Biochemist: The target is the PTS HPr component phosphorylation site protein from Anaerobium acetethylicum.

Target sequence: MHKIPVFLSDKEAVSKFVDIIKKFEYHCDLCCGNYAVDAKSLVGVAPLRGAPNLELIIHSEKPDKLIQSIEQYCC

Starting nanobody binder, numbered sequentially: EVQLVESGGGLVQPGGSLRLSCAASGRTDSILVSGWFRQAPGKGRELVASILTPGGRTYYPDSVEGRFTISRDNAKRMVYLQMNSLRAEDTAVYYCAAIGKYSRSSEEQYWGQGTQVTVSS

Structure prediction before any mutation:
């Protein structure tokens, strides 16, 4: 399990982020405080645009390709 | 398990307004995010609004921001989409959607049947 701090600055970032995560078969959660949404769910991720202190939780032993793909959203 | 039923669609002139309603039933206390999607003929579904239950954070794409407002009435188990300054390009079937708390899969998204909105003179 890997925890990556992320920030989604605009509406395009939300859409691209979700599309990238969907390409991977393993599960990912996007956590905001005490709440988590499926990082593959556009309706769930969208209201987190601009939210501080987001963490992507990657449930894989081999997250490197995903992390590389989302590097522009990492804090 | 959550059931969603939309209402309020119809025919309206350009510049007009409509208010869509989404009634939720079942285990509605588990809903974390509610939203509205639309689908025009020959196009994919487009997210037009969402609202996070805790804190009430909202999202709108640029195509509707300033014209559409999502709101939630927890006591009535209702989610609304107020659509103002409607344009021909807003013509679509509008779907209510919800996801539950701690969902680990997109398969736990709930969808309504859709309501038609037509903007024409």
């Amino acid at each position: 399990m890997h925890k990556i701090p992320v920030f989604l600055s605009d509406k395009e970032a939300v859409s691209k982020f979700v599309d990238i995560i969907k390409k991977f078969e393993y599960h990912c959660d996007l956590c905001c405080g005490n709440y988590a949404v499926d990082a593959k769910s556009l309706v769930g991720v969208a209201p987190l645009r601009g939210a501080p202190n987001l963490e992507l939780i990657i449930h894989s032993e081999k997250p490197d390709k995903l992390i590389q793909s989302i590097e522009q959203y990492c804090c | 398990e959550v059931q969603l039923v939309e209402s309020g669609g119809g025919l309206v002139q350009p510049g007009g307004s409509l208010r869509l309603s989404c009634a939720a039933s079942g285990r509605t206390d588990s809903i974390l995010v509610s939203g509205w999607f639309r689908q025009a003929p020959g196009k994919g579904r487009e997210l037009v609004a969402s609202i996070l239950t805790p804190g009430g954070r909202t999202y709108y794409p640029d195509s509707v921001e300033g014209r559409f407002t999502i709101s939630r009435d927890n006591a009535k188990r209702m989610v609304y989409l107020q659509m103002n300054s409607l344009r021909a390009e807003d013509t679509a079937v509008y779907y209510c959607a919800a996801i539950g708390k701690y969902s680990r899969s997109s398969e736990e998204q709930y969808w309504g049947q859709g309501t038609q909105v037509t903007v024409s003179s």

Structural biologist: All structures and mutation effects here are inferred from computer predictions rather than measured.

Biochemist: How would binding shift if the binder took on valine 33 to leucine in CDR1?

Structural biologist: Val33 rests against the target's Val43 and Gly44. With leucine, predicted binding weakens sharply, and no reliable complex emerges. The space against that helix is probably too tight for a longer side chain.

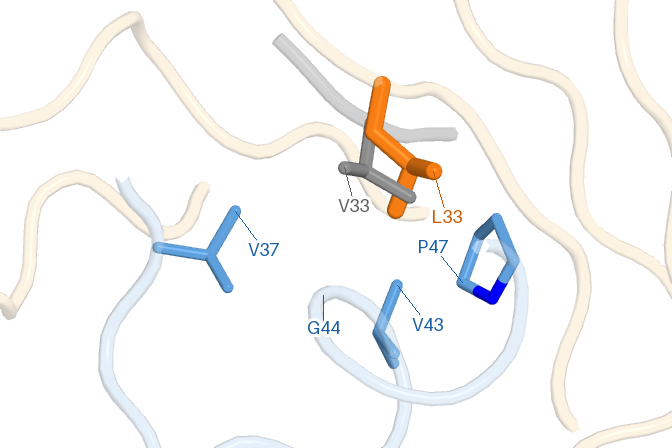
Valine 33 to leucine near target Val43 and Gly44, with the old side chain gray, the new one orange and target residues blue. Throughout, dashed lines are the polar contacts of just the one model drawn; some don't hold up in repeat predictions, and the text doesn't count them.

Biochemist: Are tyrosine 59 to leucine, serine 103 to aspartate and serine 106 to glutamate expected to increase affinity?

Structural biologist: Tyr59 in CDR2 contacts target Lys11 and Ala46. In CDR3, Ser103 grazes target Asp29 and Asp38, while Ser106 has no lasting contact. A large decrease is expected, with no dependable docking. Losing the ring or bringing acids together could each be responsible.

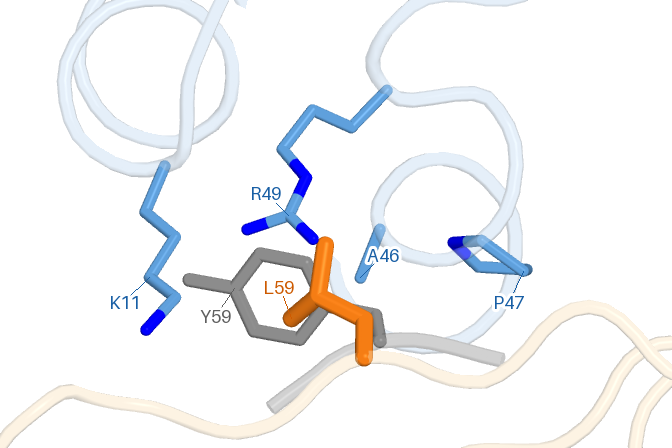
Tyrosine 59 to leucine beside target Lys11 and Ala46.

Biochemist: Does arginine 57 to histidine hurt binding?

Structural biologist: This CDR2 arginine lies over target Pro47 and Ala51 and hydrogen-bonds to the backbone of target Arg49. Yes, the mutation is predicted to hurt badly, leaving the binder's placement uncertain. Histidine probably lacks the reach for those contacts.

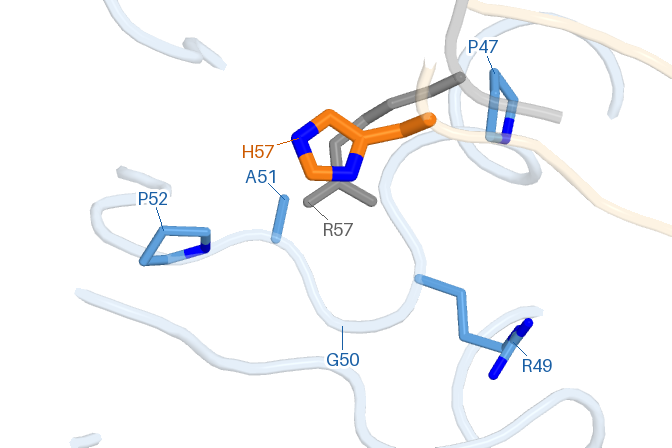
Arginine 57 to histidine near target Pro47, Arg49 and Ala51.

Biochemist: How does a design with leucine 32 to glutamate, arginine 57 to serine and isoleucine 99 to threonine stack up against the running best?

Structural biologist: Leu32 in CDR1 touches target Tyr35 and Val37, Arg57 holds the target's Arg49 loop, and Ile99 in CDR3 meets target Val43. The design falls far behind in predicted binding, without a convincing complex. All three mutations remove nonpolar surface, so any could contribute.

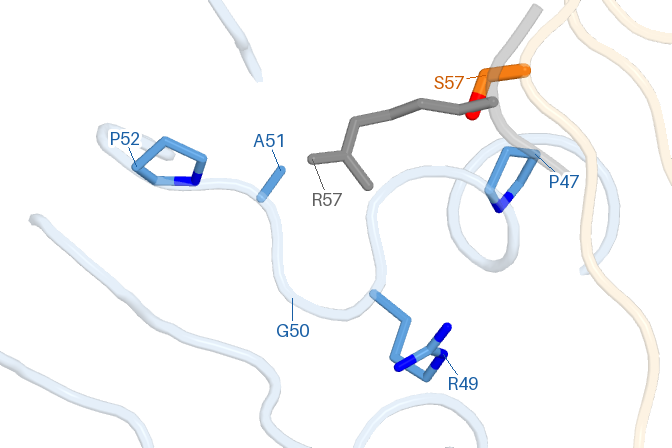
Arginine 57 to serine near target Pro47, Arg49 and Ala51.

Biochemist: With proline 54 to glutamine, arginine 57 to asparagine and threonine 58 to glutamate, all in CDR2, is binding tightened or loosened?

Structural biologist: Pro54 leans on target Tyr35, Arg57 covers target Pro47 and Ala51, and Thr58 only skims that Pro47. Binding is predicted to loosen greatly, and the binder finds no settled position. Losing Arg57 again is a plausible cause, though it isn't isolated here.

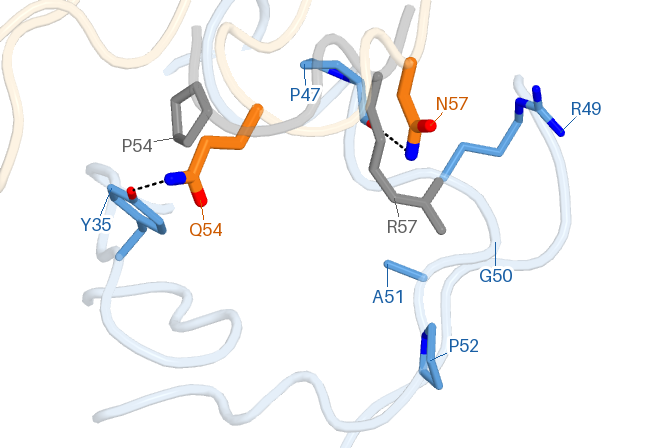
Arginine 57 to asparagine and proline 54 to glutamine, with target Tyr35, Pro47 and Arg49.

Biochemist: What would isoleucine 99 to arginine do to binding?

Structural biologist: Ile99 contacts just Val43 on the target. Predicted binding strengthens greatly, making this the running best. Arg99 keeps that contact, reaches target Ser41 and forms a salt bridge with target Asp38, probably because it combines a long nonpolar stem with a positive tip. Elsewhere, binder Ser50 gains packing and a backbone hydrogen bond at target Val43, and binder Leu52 reaches target Leu48.

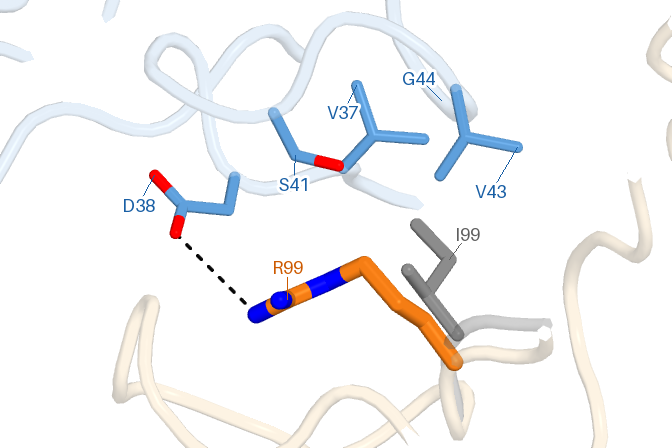
Isoleucine 99 to arginine beside target Asp38, Ser41 and Val43.

Biochemist: On top of Arg99, should serine 50 to glutamate, leucine 52 to lysine and tyrosine 59 to phenylalanine raise affinity?

Structural biologist: All three CDR2 residues touch target Pro47. Ser50 also meets the target's Val43, Leu52 its Tyr35 and Leu48, and Tyr59 its Lys11 and Ala46. No, a steep drop is expected, with no trustworthy arrangement of the pair. Burying two charges against a largely nonpolar patch is the likely problem.

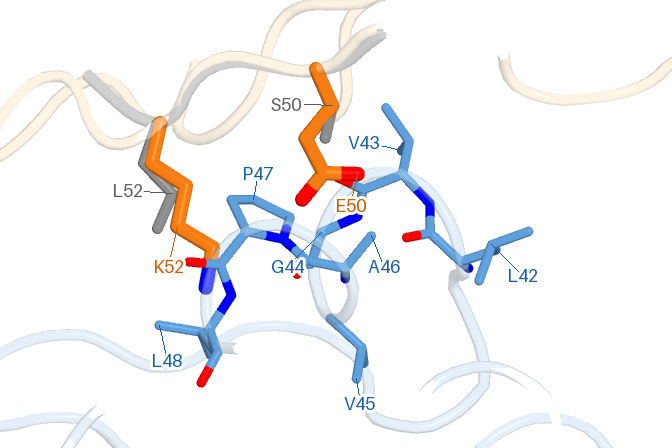
Leucine 52 to lysine and serine 50 to glutamate, laid onto the earlier pose near target Val43, Pro47 and Leu48.

Biochemist: Do valine 33 to serine and leucine 52 to phenylalanine harm binding?

Structural biologist: Val33 sits on target Val43 and Gly44, and Leu52 among target Tyr35, Pro47 and Leu48. Yes, modelled binding suffers. Phe52 keeps the same partners, but Ser33 hardly reaches the helix, and binder Ser50 loses its hydrogen bond. The fit around target Val43 may have slackened.

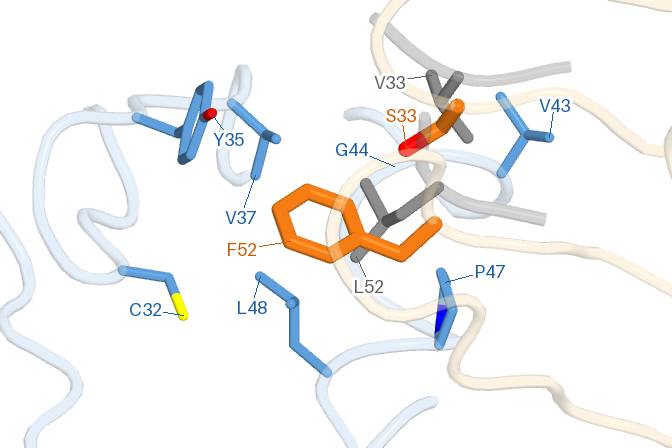
Leucine 52 to phenylalanine and valine 33 to serine, with target Tyr35, Val43, Pro47 and Leu48.

Biochemist: Where do serine 34 to threonine and proline 54 to alanine stand against the running best?

Structural biologist: Ser34 in CDR1 brushes target Val43, and Pro54 rests on target Tyr35. Predicted binding is far behind. Thr34 remains marginal, Ala54 loses contact, and the binder shifts, giving up some packing on target Val43, Pro47 and Leu48. The proline may help position CDR2, although two residues changed.

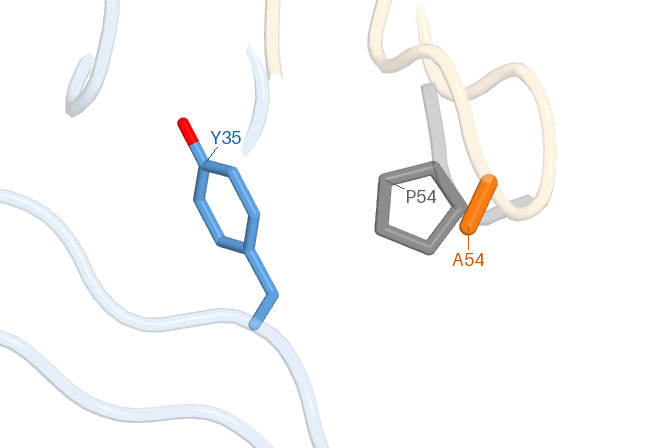
Proline 54 to alanine beside target Tyr35.

Biochemist: Does glutamate 107 to proline in CDR3 tighten or loosen binding?

Structural biologist: Glu107 has no persistent target contact in the running best. The prediction is looser binding. Proline makes no steady contact either, so the contacts don't explain this result.

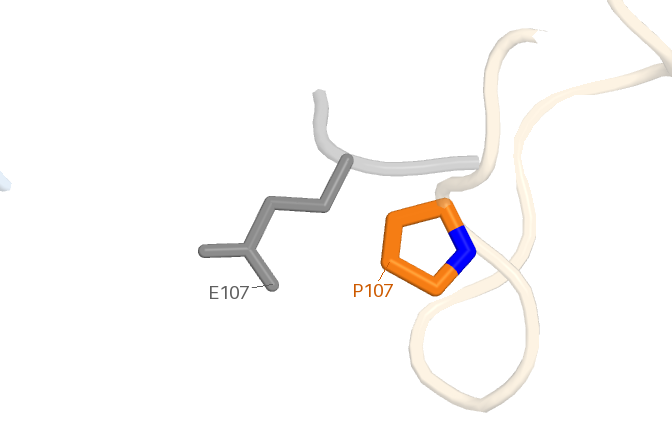
Glutamate 107 to proline, with the old binder laid onto the new pose and no target residue close enough to draw.

Biochemist: How would binding shift with valine 33 to serine and arginine 99 to leucine?

Structural biologist: Val33 covers target Val43 and Gly44, while Arg99 pairs with target Asp38 and touches its Ser41 and Val43. Binding is predicted to strengthen, and both mutations are carried forward. Ser33 hydrogen-bonds to the target's Val43 backbone as binder Ser50 lets go of it, and Leu99 fits against target Val37 and Ser41. Binder Tyr59 also gains contacts at target Lys11 and Arg49. Together these may outweigh the lost salt bridge and some lost packing, but neither mutation can take sole credit.

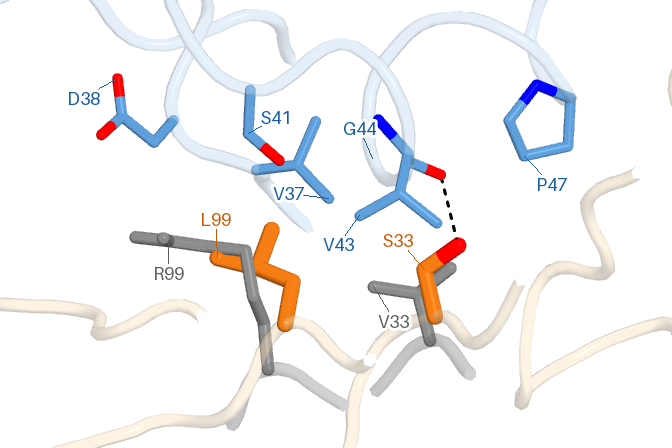
Arginine 99 to leucine and valine 33 to serine, with target Val37, Asp38, Ser41 and Val43.

Biochemist: Is higher affinity expected from serine 33 to aspartate, serine 34 to aspartate and arginine 57 to tyrosine?

Structural biologist: Ser33 bonds to the target's Val43 backbone, Ser34 grazes that residue, and Arg57 bonds to the target backbone at Pro47 and Arg49. No, much lower affinity is expected, and no credible complex forms. The aspartates probably suit this nonpolar helix poorly, and tyrosine is unlikely to reproduce arginine's hydrogen bonds.

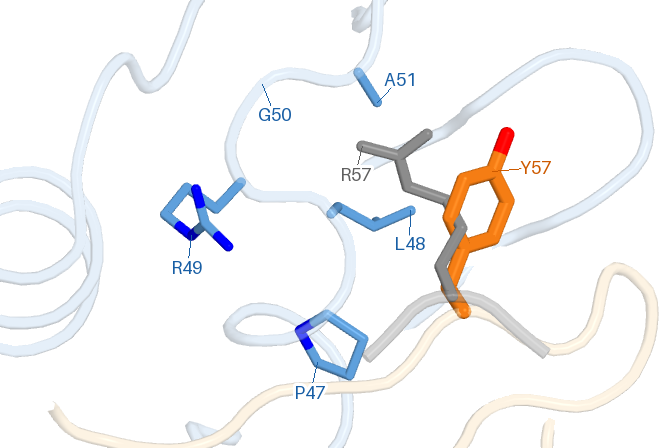
Arginine 57 to tyrosine near target Pro47, Arg49 and Ala51.

Biochemist: Do glycine 35 to serine and serine 105 to glycine hurt?

Structural biologist: Gly35 in CDR1 lightly touches target Val43, as Ser105 in CDR3 does target His27. Yes, computed binding suffers severely, and the docking becomes unreliable. A side chain at 35 might crowd the interface, or the new glycine might make CDR3 too flexible.

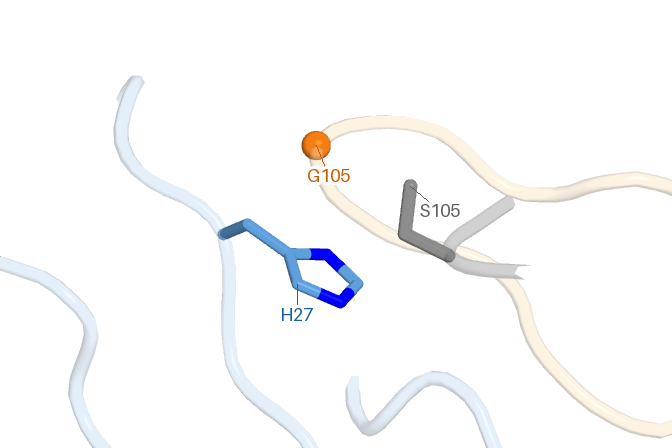
Serine 105 to glycine, laid onto the earlier pose near target His27.

Biochemist: How does glutamate 107 to proline compare with the running best now that Ser33 and Leu99 are in place?

Structural biologist: Here Glu107 touches target Val37 and Asp38 and bonds to the latter's backbone, but its charge sits close to target Asp29 and Asp38. Predicted binding is roughly level, so the mutation isn't kept. Pro107 retains only packing against Asp38. Relief from repulsion may offset the lost contacts.

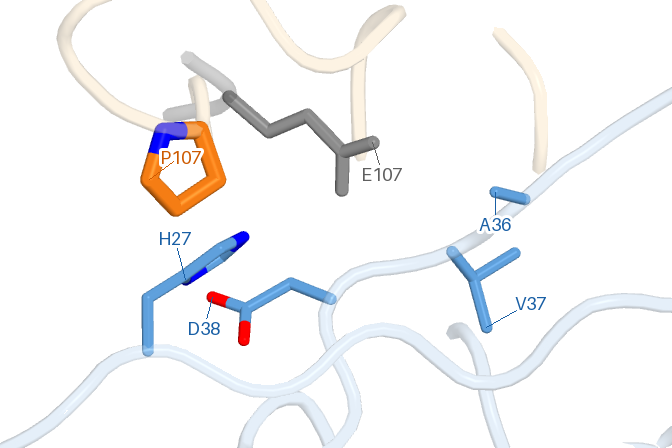
Glutamate 107 to proline near target Val37 and Asp38.

Biochemist: With lysine 101 to proline, is binding tighter or looser?

Structural biologist: Lys101 in CDR3 has no regular partner on the target. Seemingly neither, by the prediction, and the running best stands. Pro101 also stays clear. Binder Tyr59 loses a hydrogen bond, and binder Glu107 loses both some packing and an unfavorable approach to target Asp29, changes that may cancel.

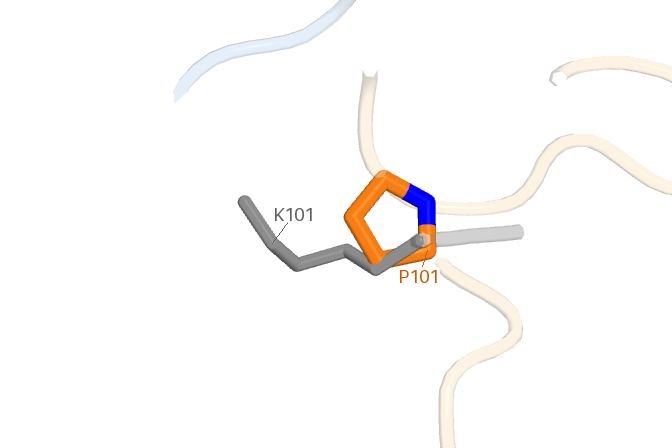
Lysine 101 to proline, with no target residue close enough to draw.

Biochemist: How would binding respond to serine 34 to threonine, leucine 52 to phenylalanine and glutamate 107 to proline?

Structural biologist: Ser34 skims target Val43, Leu52 contacts target Tyr35 and Pro47, and Glu107 lies near the two target aspartates. Predicted binding strengthens, and this becomes the running best. Thr34 still makes little contact, Phe52 adds target Leu48, and Pro107 has no steady partner. Fuller packing and less repulsion could both help. Each mutation appeared earlier in a losing design, so their value seems to depend on context.

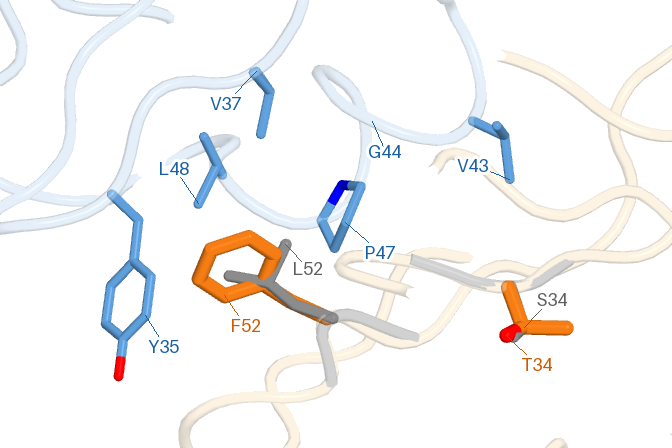
Leucine 52 to phenylalanine and serine 34 to threonine, with target Tyr35, Val43, Pro47 and Leu48.

Biochemist: Is glycine 35 to arginine expected to increase affinity?

Structural biologist: Gly35 just reaches target Val43. No, a large decrease is expected, with no well-defined complex. As with the design carrying serine there, this suggests little room for a side chain.

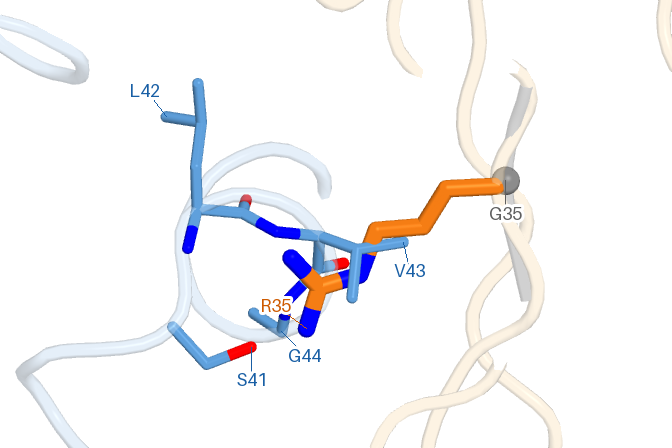
Glycine 35 to arginine, laid onto the earlier pose near target Ser41, Leu42 and Val43.

Biochemist: Do phenylalanine 52 to leucine, proline 54 to serine and leucine 99 to serine hurt binding?

Structural biologist: Phe52 contacts the target's Tyr35, Pro47 and Leu48, Pro54 its Tyr35, and Leu99 its Val37 and Ser41. No, predicted binding is essentially unchanged, and the running best stays. Leu52 keeps only target Pro47 and Ser54 loses contact, but Ser99 hydrogen-bonds to target Ser41. CDR3 may compensate further, since Gly100 forms a backbone hydrogen bond with target Asp38, Tyr102 rests against that residue, and Glu108 meets target Lys40.

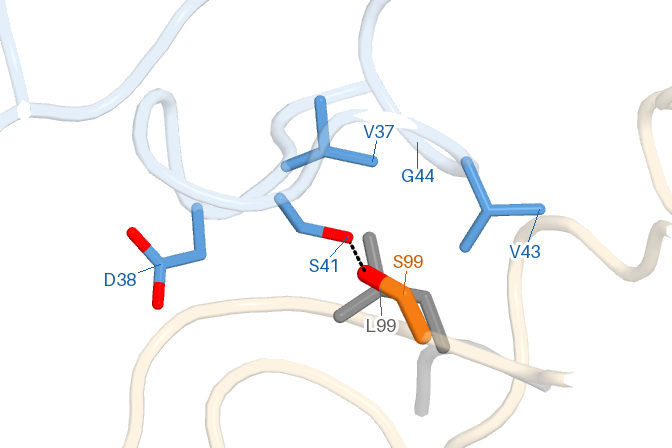
Leucine 99 to serine beside target Val37, Asp38 and Ser41.

Biochemist: Which design comes out best overall?

Structural biologist: The one carrying valine 33 to serine, serine 34 to threonine, leucine 52 to phenylalanine, isoleucine 99 to leucine and glutamate 107 to proline. Its predicted binding is far better than the starting binder's, and its interface is modelled with confidence.

Its sequence is: EVQLVESGGGLVQPGGSLRLSCAASGRTDSILSTGWFRQAPGKGRELVASIFTPGGRTYYPDSVEGRFTISRDNAKRMVYLQMNSLRAEDTAVYYCAALGKYSRSSPEQYWGQGTQVTVSS

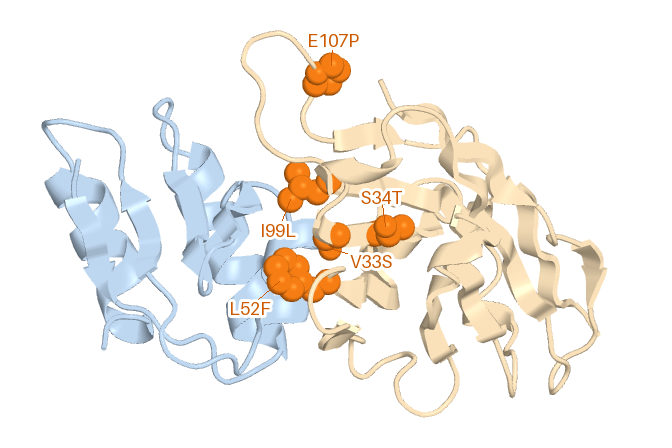
The whole final complex, with the target pale blue, the binder pale orange and side chains that differ from the start as orange spheres.

Biochemist: So what does this target want from a binder?

Structural biologist: The predictions favor close, mostly nonpolar coverage of the target's Leu42 to Leu48 helix and the strand bearing Tyr35 and Val37. Binder Leu32, Phe37, Leu47, Pro54 and a hydrophobic residue at 52 supply it, while a small serine at 33 or 50 can bond to the helix backbone. Around that patch, binder Arg57 reaches the target's Arg49 backbone, and binder Tyr59, Asp62 and Glu65 surround target Lys11, the two acids forming salt bridges.

At binder position 99, they favor a side chain that reaches toward target Ser41. Arginine does so while pairing with target Asp38, and leucine or serine can serve alongside other mutations. They argue against leucine at 33, replacing Arg57 or adding a side chain at Gly35. More tentatively, because these came in combinations, they disfavor charges at binder positions 32, 33, 34, 50 and 52, and extra acids near target Asp29 and Asp38.